Scientist: The target is an FeS cluster biogenesis domain-containing protein from Bacillales, possibly just one domain of it.

Target sequence: MEIEITKAASEKIAEKIKSDTGYLKLKYDTEGTGCVLNGVPILWYVEAAEEEDKLIETNDRPILVETSKTVFYDKKLKIDFSESARTFQLKSPGQTINGRMNFKNMVK

Starting nanobody, numbered sequentially like the target: EVKLVESGGGLVQPGGSLRLSCAASGSTSSIYRMGWYRQTPGKQRDLVADINIKGSAKYGDSVKGRFTISRDNTKNTVYLQMNSLKPEDTAVYYCYGISLNSGIYWGQGTQVTVSS

Folding the sequences together gives this model.
Amino acid sequence: MEIEITKAASEKIAEKIKSDTGYLKLKYDTEGTGCVLNGVPILWYVEAAEEEDKLIETNDRPILVETSKTVFYDKKLKIDFSESARTFQLKSPGQTINGRMNFKNMVK
Amino acid sequence: EVKLVESGGGLVQPGGSLRLSCAASGSTSSIYRMGWYRQTPGKQRDLVADINIKGSAKYGDSVKGRFTISRDNTKNTVYLQMNSLKPEDTAVYYCYGISLNSGIYWGQGTQVTVSS
Repeated sequence: MEIEITKAASEKIAEKIKSDTGYLKLKYDTEGTGCVLNGVPILWYVEAAEEEDKLIETNDRPILVETSKTVFYDKKLKIDFSESARTFQLKSPGQTINGRMNFKNMVK
Repeated sequence: EVKLVESGGGLVQPGGSLRLSCAASGSTSSIYRMGWYRQTPGKQRDLVADINIKGSAKYGDSVKGRFTISRDNTKNTVYLQMNSLKPEDTAVYYCYGISLNSGIYWGQGTQVTVSS
């Protein structure tokens, strides 16, 4: 799995976090759907990694991904921020996976 | 495969000090974040402190101001200076770490006992 963070996304993440004491996490949220095949990617900033997490190196800060959920993503991913839509986006080559990816900062 | 080895635990009087260390071996890859959790019998592990590769540290509320975490990236070693120790600090202290493109590693634990 290969994840790129665009400059726009990197700068927006830095604006939304208060310190560099946590982890960026790509969360595959299935609570709203009840089905792992229909999960929604969400961008979290968390205090601690969980046992199922793997820390993925990127061109920017590293990002946690749930090991059991990597099969639901494409091999190459891009995290971007749209200034016009004022939202994060998760993309792959040739498609937008989540054009309105929520960001949740769980670190005070 | 990364292996974490703790040292420096022991018995100390209230108000005393201890210095824990944890060395990572088995890989030359950078350990992105290293730190310490502690556990008393019957309770969950609580964060004591951790520090990322850039030197940004965080502390649990109960130890802030008394404990100091530091790291030596050339040795992949983290240190925990514990001052003004209280009986409530009695626990097994576990080193943990997370490396790039990998998961979480745990040490075997070292006992710290604060008692008269």

All structures and binding effects here come from computation, not measurement.

Take glycine in place of the binder's Ser102, a CDR3 residue with a backbone-to-backbone hydrogen bond to target Leu55. Would that variant bind less well?

Colleague: No, it is predicted to bind better, and it becomes the template. The backbone bond stays, and binder Asn101 gains a hydrogen bond to target Glu57. Glycine's flexibility may help the loop settle against the target strand.

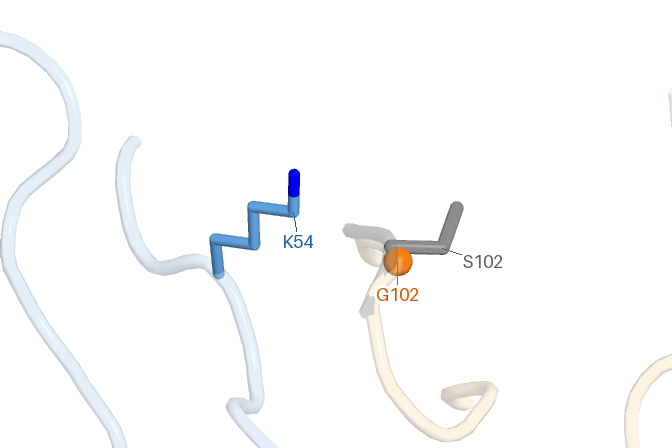
Glycine in place of Ser102 near target Lys54, with the old side chain gray, the new one orange and target residues blue. Each close-up shows one of several predicted models, with close polar atoms joined by dashes; the description keeps to bonds found in a majority of the models.

Scientist: Binder Arg33, in CDR1, hydrogen-bonds to the backbone of target Thr21 and Gly22, and both bonds to and rests against Tyr23. How does histidine there affect the favourability of binding?

Colleague: It goes down in the prediction. His33 keeps the Tyr23 contacts but loses the backbone bonds, probably for lack of reach. Binder Tyr32 also leaves Tyr23, and binder Asn52 and Ser56 lose contacts with target Asp20.

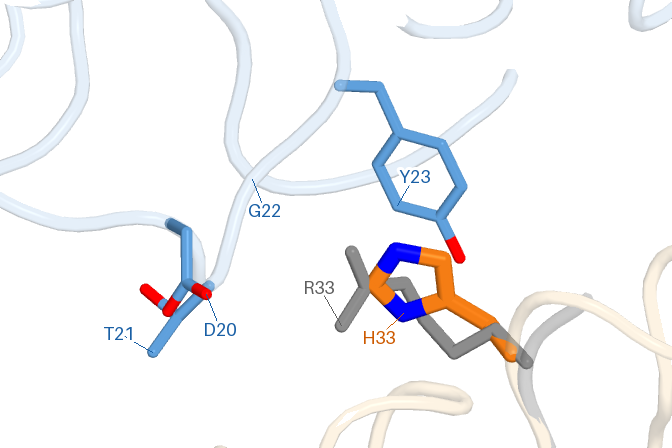
Histidine in place of Arg33, with target Asp20 through Tyr23.

Scientist: Are tyrosine in place of Lys58 and lysine in place of Ile104 likely to hurt? In CDR2, Lys58 bonds to the backbone of target Thr21 and Glu47; in CDR3, Ile104 lies against target Ala49.

Colleague: Yes, badly, by the prediction, and no reliable pose emerges. Tyrosine lacks lysine's flexible, charged tip, while Lys104 brings charge to a nonpolar contact. Either could be responsible.

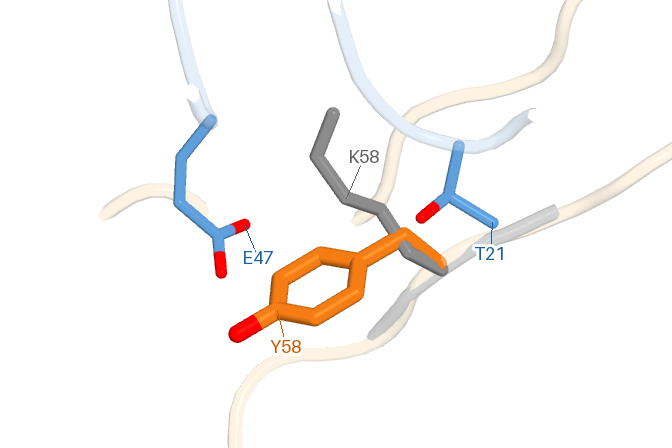
Tyrosine in place of Lys58, overlaid on the earlier pose, with target Thr21 and Glu47.

Scientist: Histidine in place of Arg33 again, now with leucine in place of Ile104, the contact for target Ala49: gain, loss or wash?

Colleague: A large predicted loss, with no dependable pose. Histidine alone is less damaging, so isoleucine's particular branching may matter, at least in this combination.

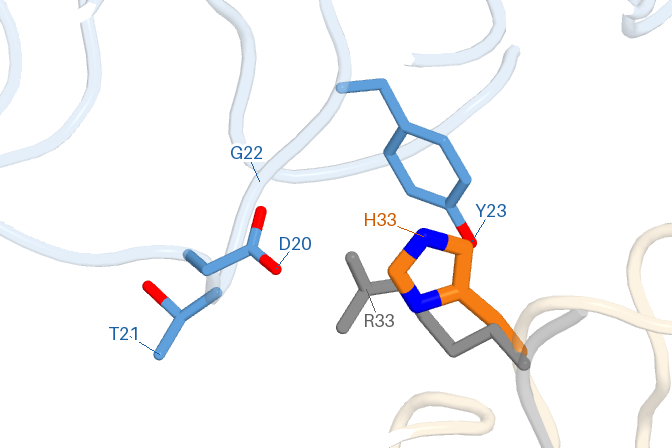
Histidine in place of Arg33, overlaid on the earlier pose, with target Asp20 through Tyr23.

Scientist: Do asparagine in place of Gly102 and leucine in place of Gly103 push affinity up or down? Gly102 bonds to target Leu55, and Gly103 only grazes target Asp53.

Colleague: Far down, as modelled, and the binder's placement is uncertain. This stretch of CDR3 may have little room for larger side chains, though the mutations aren't separated.

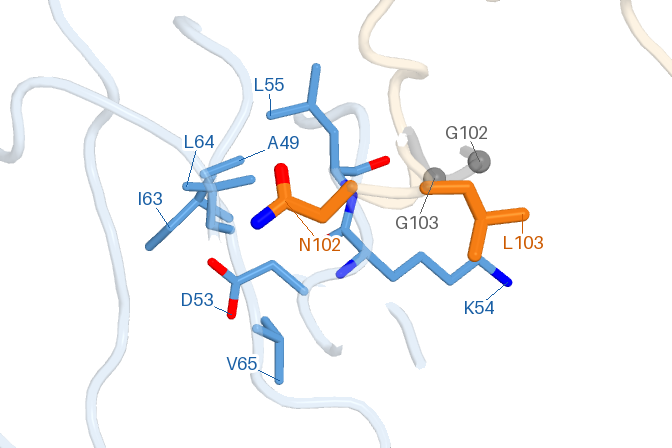
Asparagine and leucine in place of Gly102 and Gly103, overlaid on the earlier pose, with target residues including Asp53, Lys54 and Leu55.

Scientist: Would histidine in place of Lys58 and phenylalanine in place of Gly102 bind less well than the template? Those positions hold the backbone of target Thr21 and Glu47, and of Leu55, respectively.

Colleague: Yes, much less well in the prediction, without a trustworthy pose. Histidine may fall short of lysine's partners, and phenylalanine may crowd the backbone pairing.

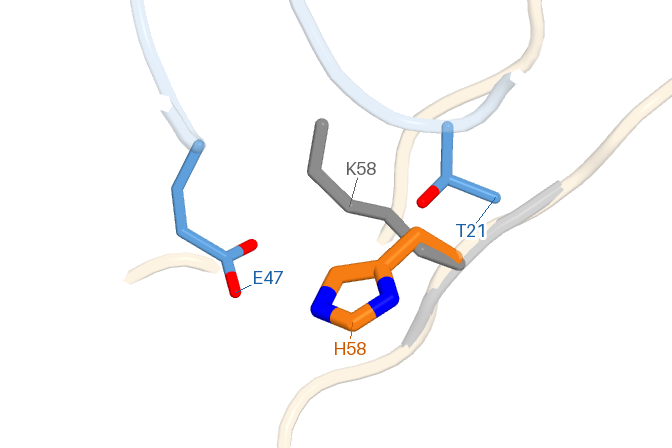
Histidine in place of Lys58, overlaid on the earlier pose, with target Thr21 and Glu47.

Scientist: What happens to favourability with alanine in place of Arg33 and leucine in place of Asn52? Arg33 bonds to target Thr21, Gly22 and Tyr23, and Asn52, in CDR2, bonds to target Asp20.

Colleague: Predicted favourability goes up, and both mutations enter the template. Ala33 still touches Tyr23, and Leu52 nestles against Thr21 and Tyr23. Binder Asp50 now hydrogen-bonds to Tyr23, while binder Ser56 trades packing against Asp20 for a bond to its backbone and contact with Thr21. Removing arginine may make room for this more hydrophobic arrangement, but the credit belongs to the pair.

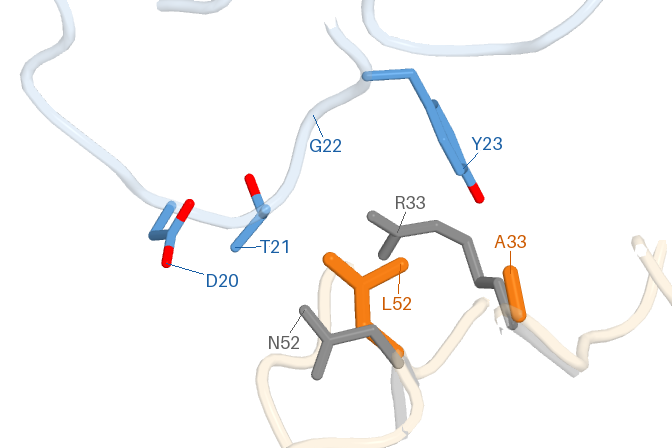
Alanine and leucine in place of Arg33 and Asn52, with target Asp20 through Tyr23.

Scientist: Are leucine in place of Ala57 and methionine in place of Lys58 likely to hurt? Ala57 brushes target Thr21, while Lys58 bonds to and lies against target Thr21 and Glu47.

Colleague: Yes, the expected harm is large. The binder adopts a different pose, with Met58 against target Gly99 and Arg100 and Leu57 without a lasting contact. Methionine cannot donate lysine's hydrogen bonds, which may have anchored the original pose.

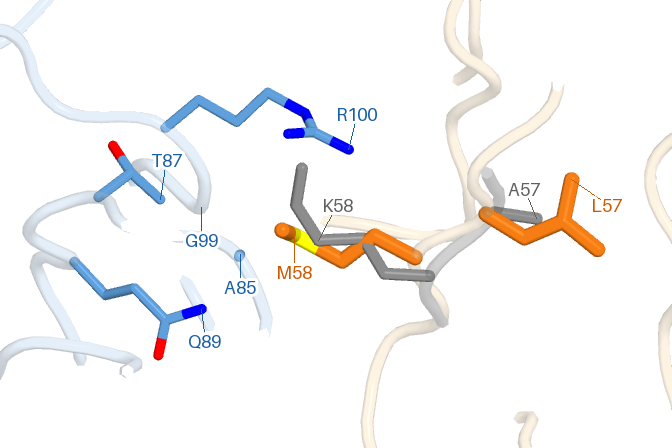
Methionine and leucine in place of Lys58 and Ala57, with the old binder overlaid on the new pose, near target residues including Gly99 and Arg100.

Scientist: Glycine in place of Leu52, with histidine in place of Asn101: gain, loss or wash? Leu52 covers target Thr21 and Tyr23, and Asn101 bonds to target Leu55 and Glu57.

Colleague: A heavy computed loss, with no convincing pose. Glycine removes the packing side chain, and histidine may not reproduce asparagine's bonding geometry.

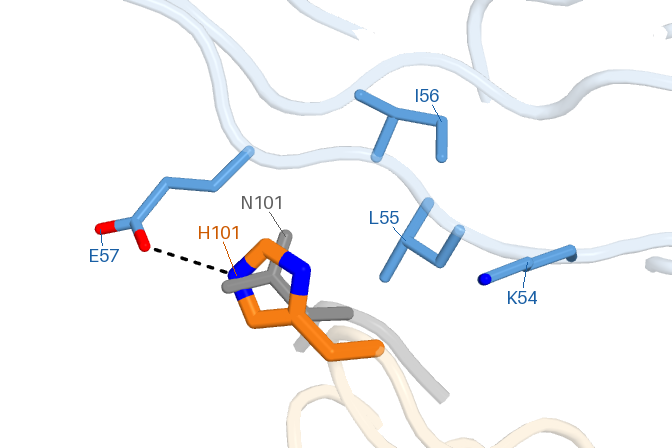
Histidine in place of Asn101, with target Lys54 through Glu57.

Scientist: Which way does affinity move with asparagine in place of Tyr32 and glutamine in place of Gly103? Tyr32, in CDR1, sits against target Tyr23, Leu55 and Pro62; Gly103 skims target Asp53.

Colleague: Sharply down, the prediction says, and the pose is unresolved. Small, polar asparagine probably cannot cover that hydrophobic patch, and glutamine may crowd CDR3.

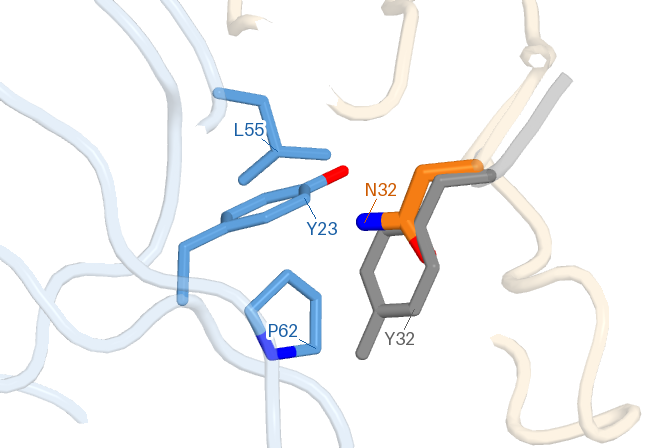
Asparagine in place of Tyr32, overlaid on the earlier pose, with target Tyr23, Leu55 and Pro62.

Scientist: Would serine in place of both Leu52 and Gly102 weaken binding? That changes the contact with target Thr21 and Tyr23, and the residue bonded to target Leu55.

Colleague: Yes, greatly, as computed. Ser52 has no stable contact, and Ser102 only grazes target Lys54 and Leu55. Binder Ser56 loses its hold, and Ile104 shifts from target Glu50 to Asp53. New bonds from binder Tyr37 to target Ala49 and binder Lys54 to target Asp20 don't compensate. The starting design pairs with Leu55 despite having Ser102, so I suspect the missing leucine, though it isn't isolated.

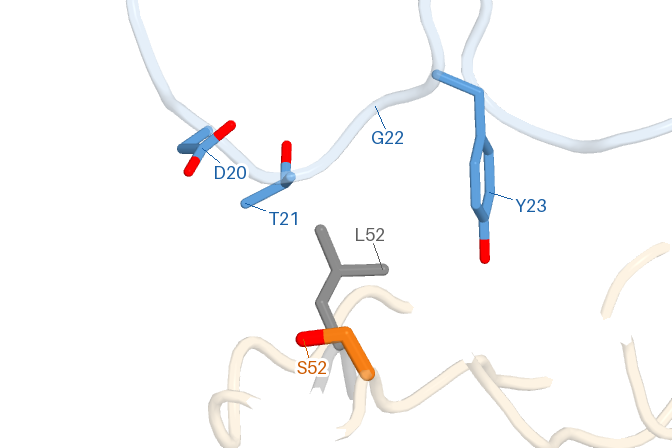
Serine in place of Leu52, with target Asp20 through Tyr23.

Scientist: How is favourability affected by phenylalanine in place of Leu100, the CDR3 residue against target Leu55, Glu57 and Pro62?

Colleague: It is essentially unaffected in the prediction, so the template stays. Phe100 keeps Glu57 and Pro62 but gives up Leu55. This spot seems to accept either hydrophobic shape.

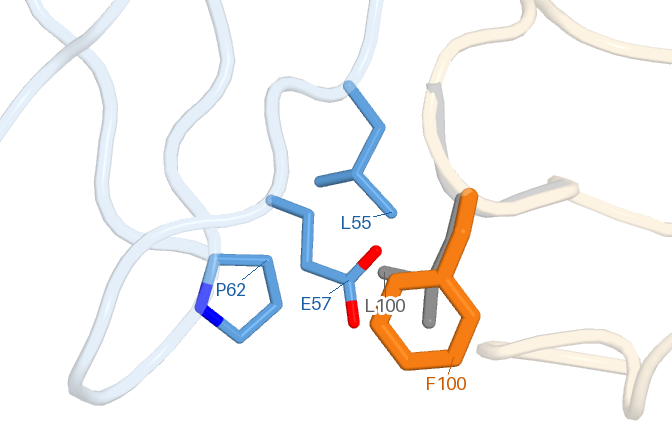
Phenylalanine in place of Leu100, with target Leu55, Glu57 and Pro62.

Scientist: Will histidine in place of Ala33 and arginine in place of Ile104 hurt? Ala33 touches target Tyr23, and Ile104 touches target Ala49 and Glu50.

Colleague: Yes, the predicted damage is severe, and no pose is credible. Histidine could crowd the packing around Tyr23, and arginine may fit poorly where compact isoleucine sits.

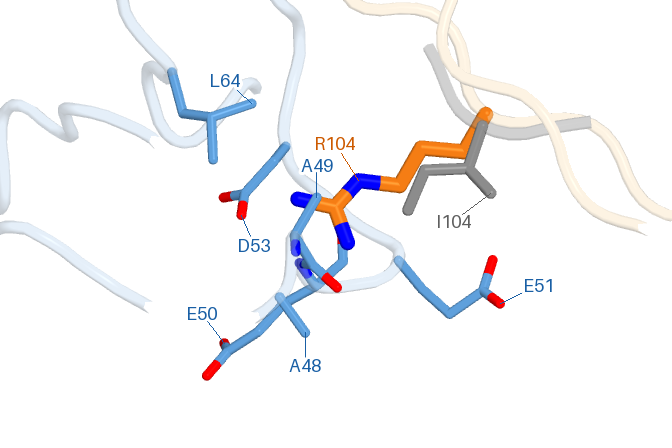
Arginine in place of Ile104, overlaid on the earlier pose, with target residues including Ala49, Glu50 and Glu51.

Scientist: Aspartate in place of both Asn101, which bonds to target Leu55 and Glu57, and Gly103, beside target Asp53: gain, loss or wash?

Colleague: A big modelled loss. Both aspartates merely brush target Lys54. Binder Leu100 leaves Leu55, and Ile104 leaves target Ala49 and Glu50. Repulsion from the target's Asp53 and Glu57 plausibly pushes CDR3 away.

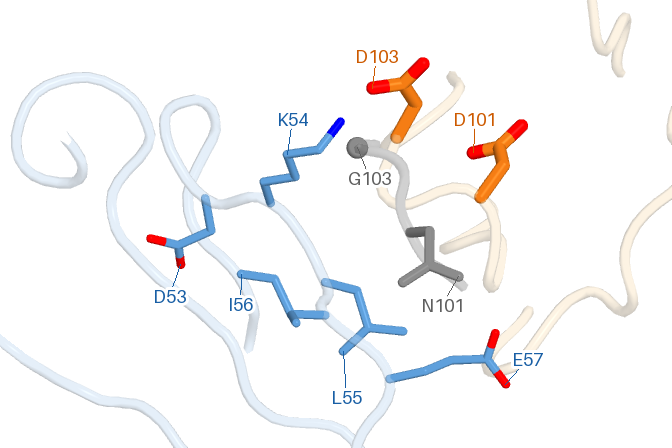
Aspartates in place of Asn101 and Gly103, with target Asp53 through Glu57.

Scientist: Does lysine in place of Ile104 alone, at the contact with target Ala49 and Glu50, push affinity up or down?

Colleague: Predicted affinity falls a long way, with no reliable pose. Despite the nearby acidic residues, positive charge doesn't pay here. The position probably needs isoleucine's close packing.

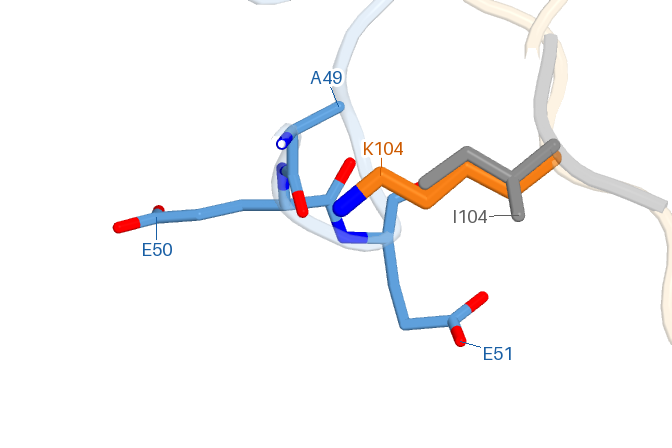
Lysine in place of Ile104, overlaid on the earlier pose, with target Ala49, Glu50 and Glu51.

Scientist: Would phenylalanine in place of Ile98, which rests on target Tyr23 and Leu55 from CDR3, bind less well?

Colleague: Yes, far less well by the prediction. Phe98 keeps those contacts and adds target Ala49 and Leu64, while binder Ile104 loses target Glu50. The ring may disturb its neighbours, but the contacts don't explain so large a drop.

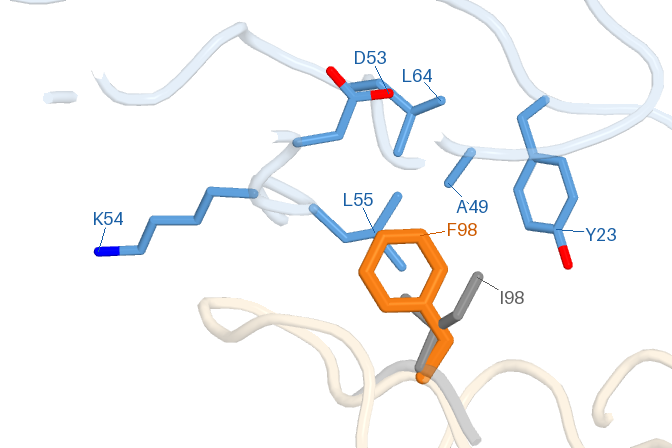
Phenylalanine in place of Ile98, with target residues including Tyr23, Ala49, Leu55 and Leu64.

Scientist: How does favourability respond to arginine in place of Ser30 plus phenylalanine in place of Leu100? Ser30, in CDR1, has no consistent contact; Leu100 meets target Leu55, Glu57 and Pro62.

Colleague: It rises in the prediction, and this becomes the template. Arg30 forms a salt bridge with Glu57, and Phe100 lies against Glu57 and Pro62. Binder Asn101 loses a bond to Glu57 but keeps the one to its backbone. Since Phe100 alone changes little, the salt bridge probably supplies the gain.

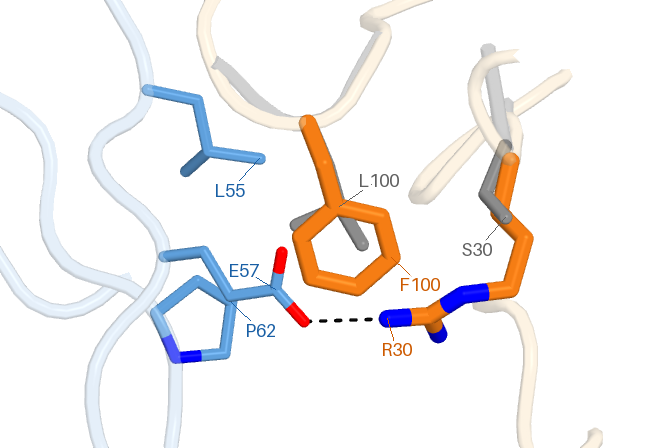
Arginine and phenylalanine in place of Ser30 and Leu100, with target Leu55, Glu57 and Pro62.

Scientist: Is histidine in place of Tyr32, over target Tyr23, Leu55 and Pro62, likely to hurt?

Colleague: Yes, it is predicted to hurt. His32 keeps those partners, and binder Phe100 even gains Leu55, so the contacts don't account for it. A smaller, more polar ring may cover the patch less effectively.

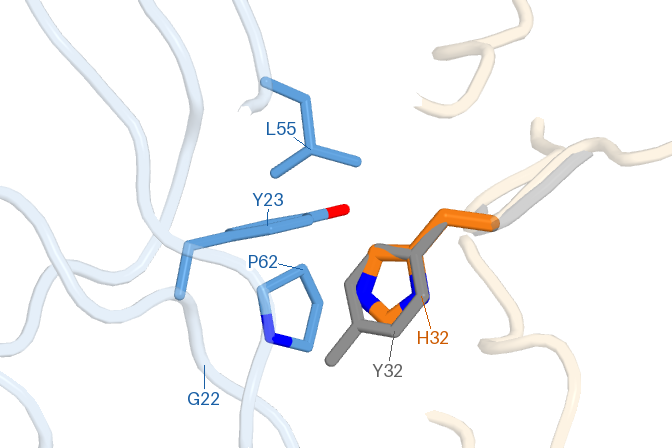
Histidine in place of Tyr32, with target Gly22, Tyr23, Leu55 and Pro62.

Scientist: Which design comes out best overall?

Colleague: The template carrying Arg30, Ala33, Leu52, Phe100 and Gly102. It is predicted to bind far better than the start, with a confidently modelled interface.

Final sequence: EVKLVESGGGLVQPGGSLRLSCAASGSTSRIYAMGWYRQTPGKQRDLVADILIKGSAKYGDSVKGRFTISRDNTKNTVYLQMNSLKPEDTAVYYCYGISFNGGIYWGQGTQVTVSS

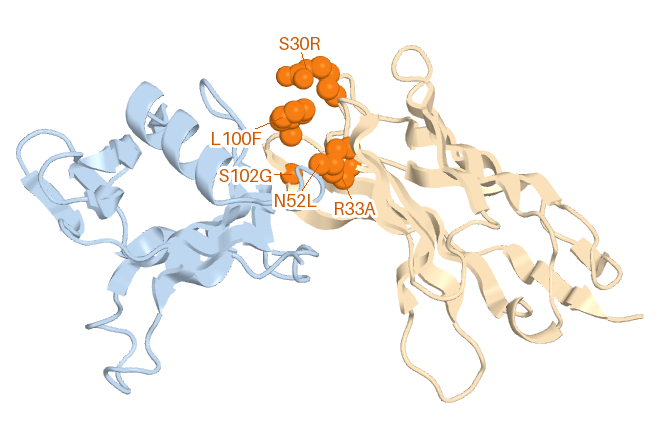
The final complex, with the target pale blue, the binder pale orange and side chains that differ from the start as orange spheres.

Scientist: What does this target want from a binder?

Colleague: The predictions favor hydrophobic cover for target Tyr23, Leu55 and Pro62, supplied by binder Tyr32, Ile98, leucine or phenylalanine at 100, and Ala33 paired with Leu52. They also favor backbone pairing of binder Asn101 and Gly102 with target Leu55, and Ile104 against target Ala49 and Glu50.

Around that core, polar binder groups meet specific target partners: Arg30 with Glu57, Asp50 with Tyr23, Ser56 with the Asp20 backbone, Lys58 with the Thr21 and Glu47 backbone, and framework Trp106 with Glu51.

In the binder, the predictions argue against histidine at 32 or 33, phenylalanine at 98 and lysine at 104. With less certainty, because those mutations come in pairs, they also discourage replacing Lys58, shrinking Leu52, adding bulk at 102 or 103, and putting acidic residues at 101 and 103.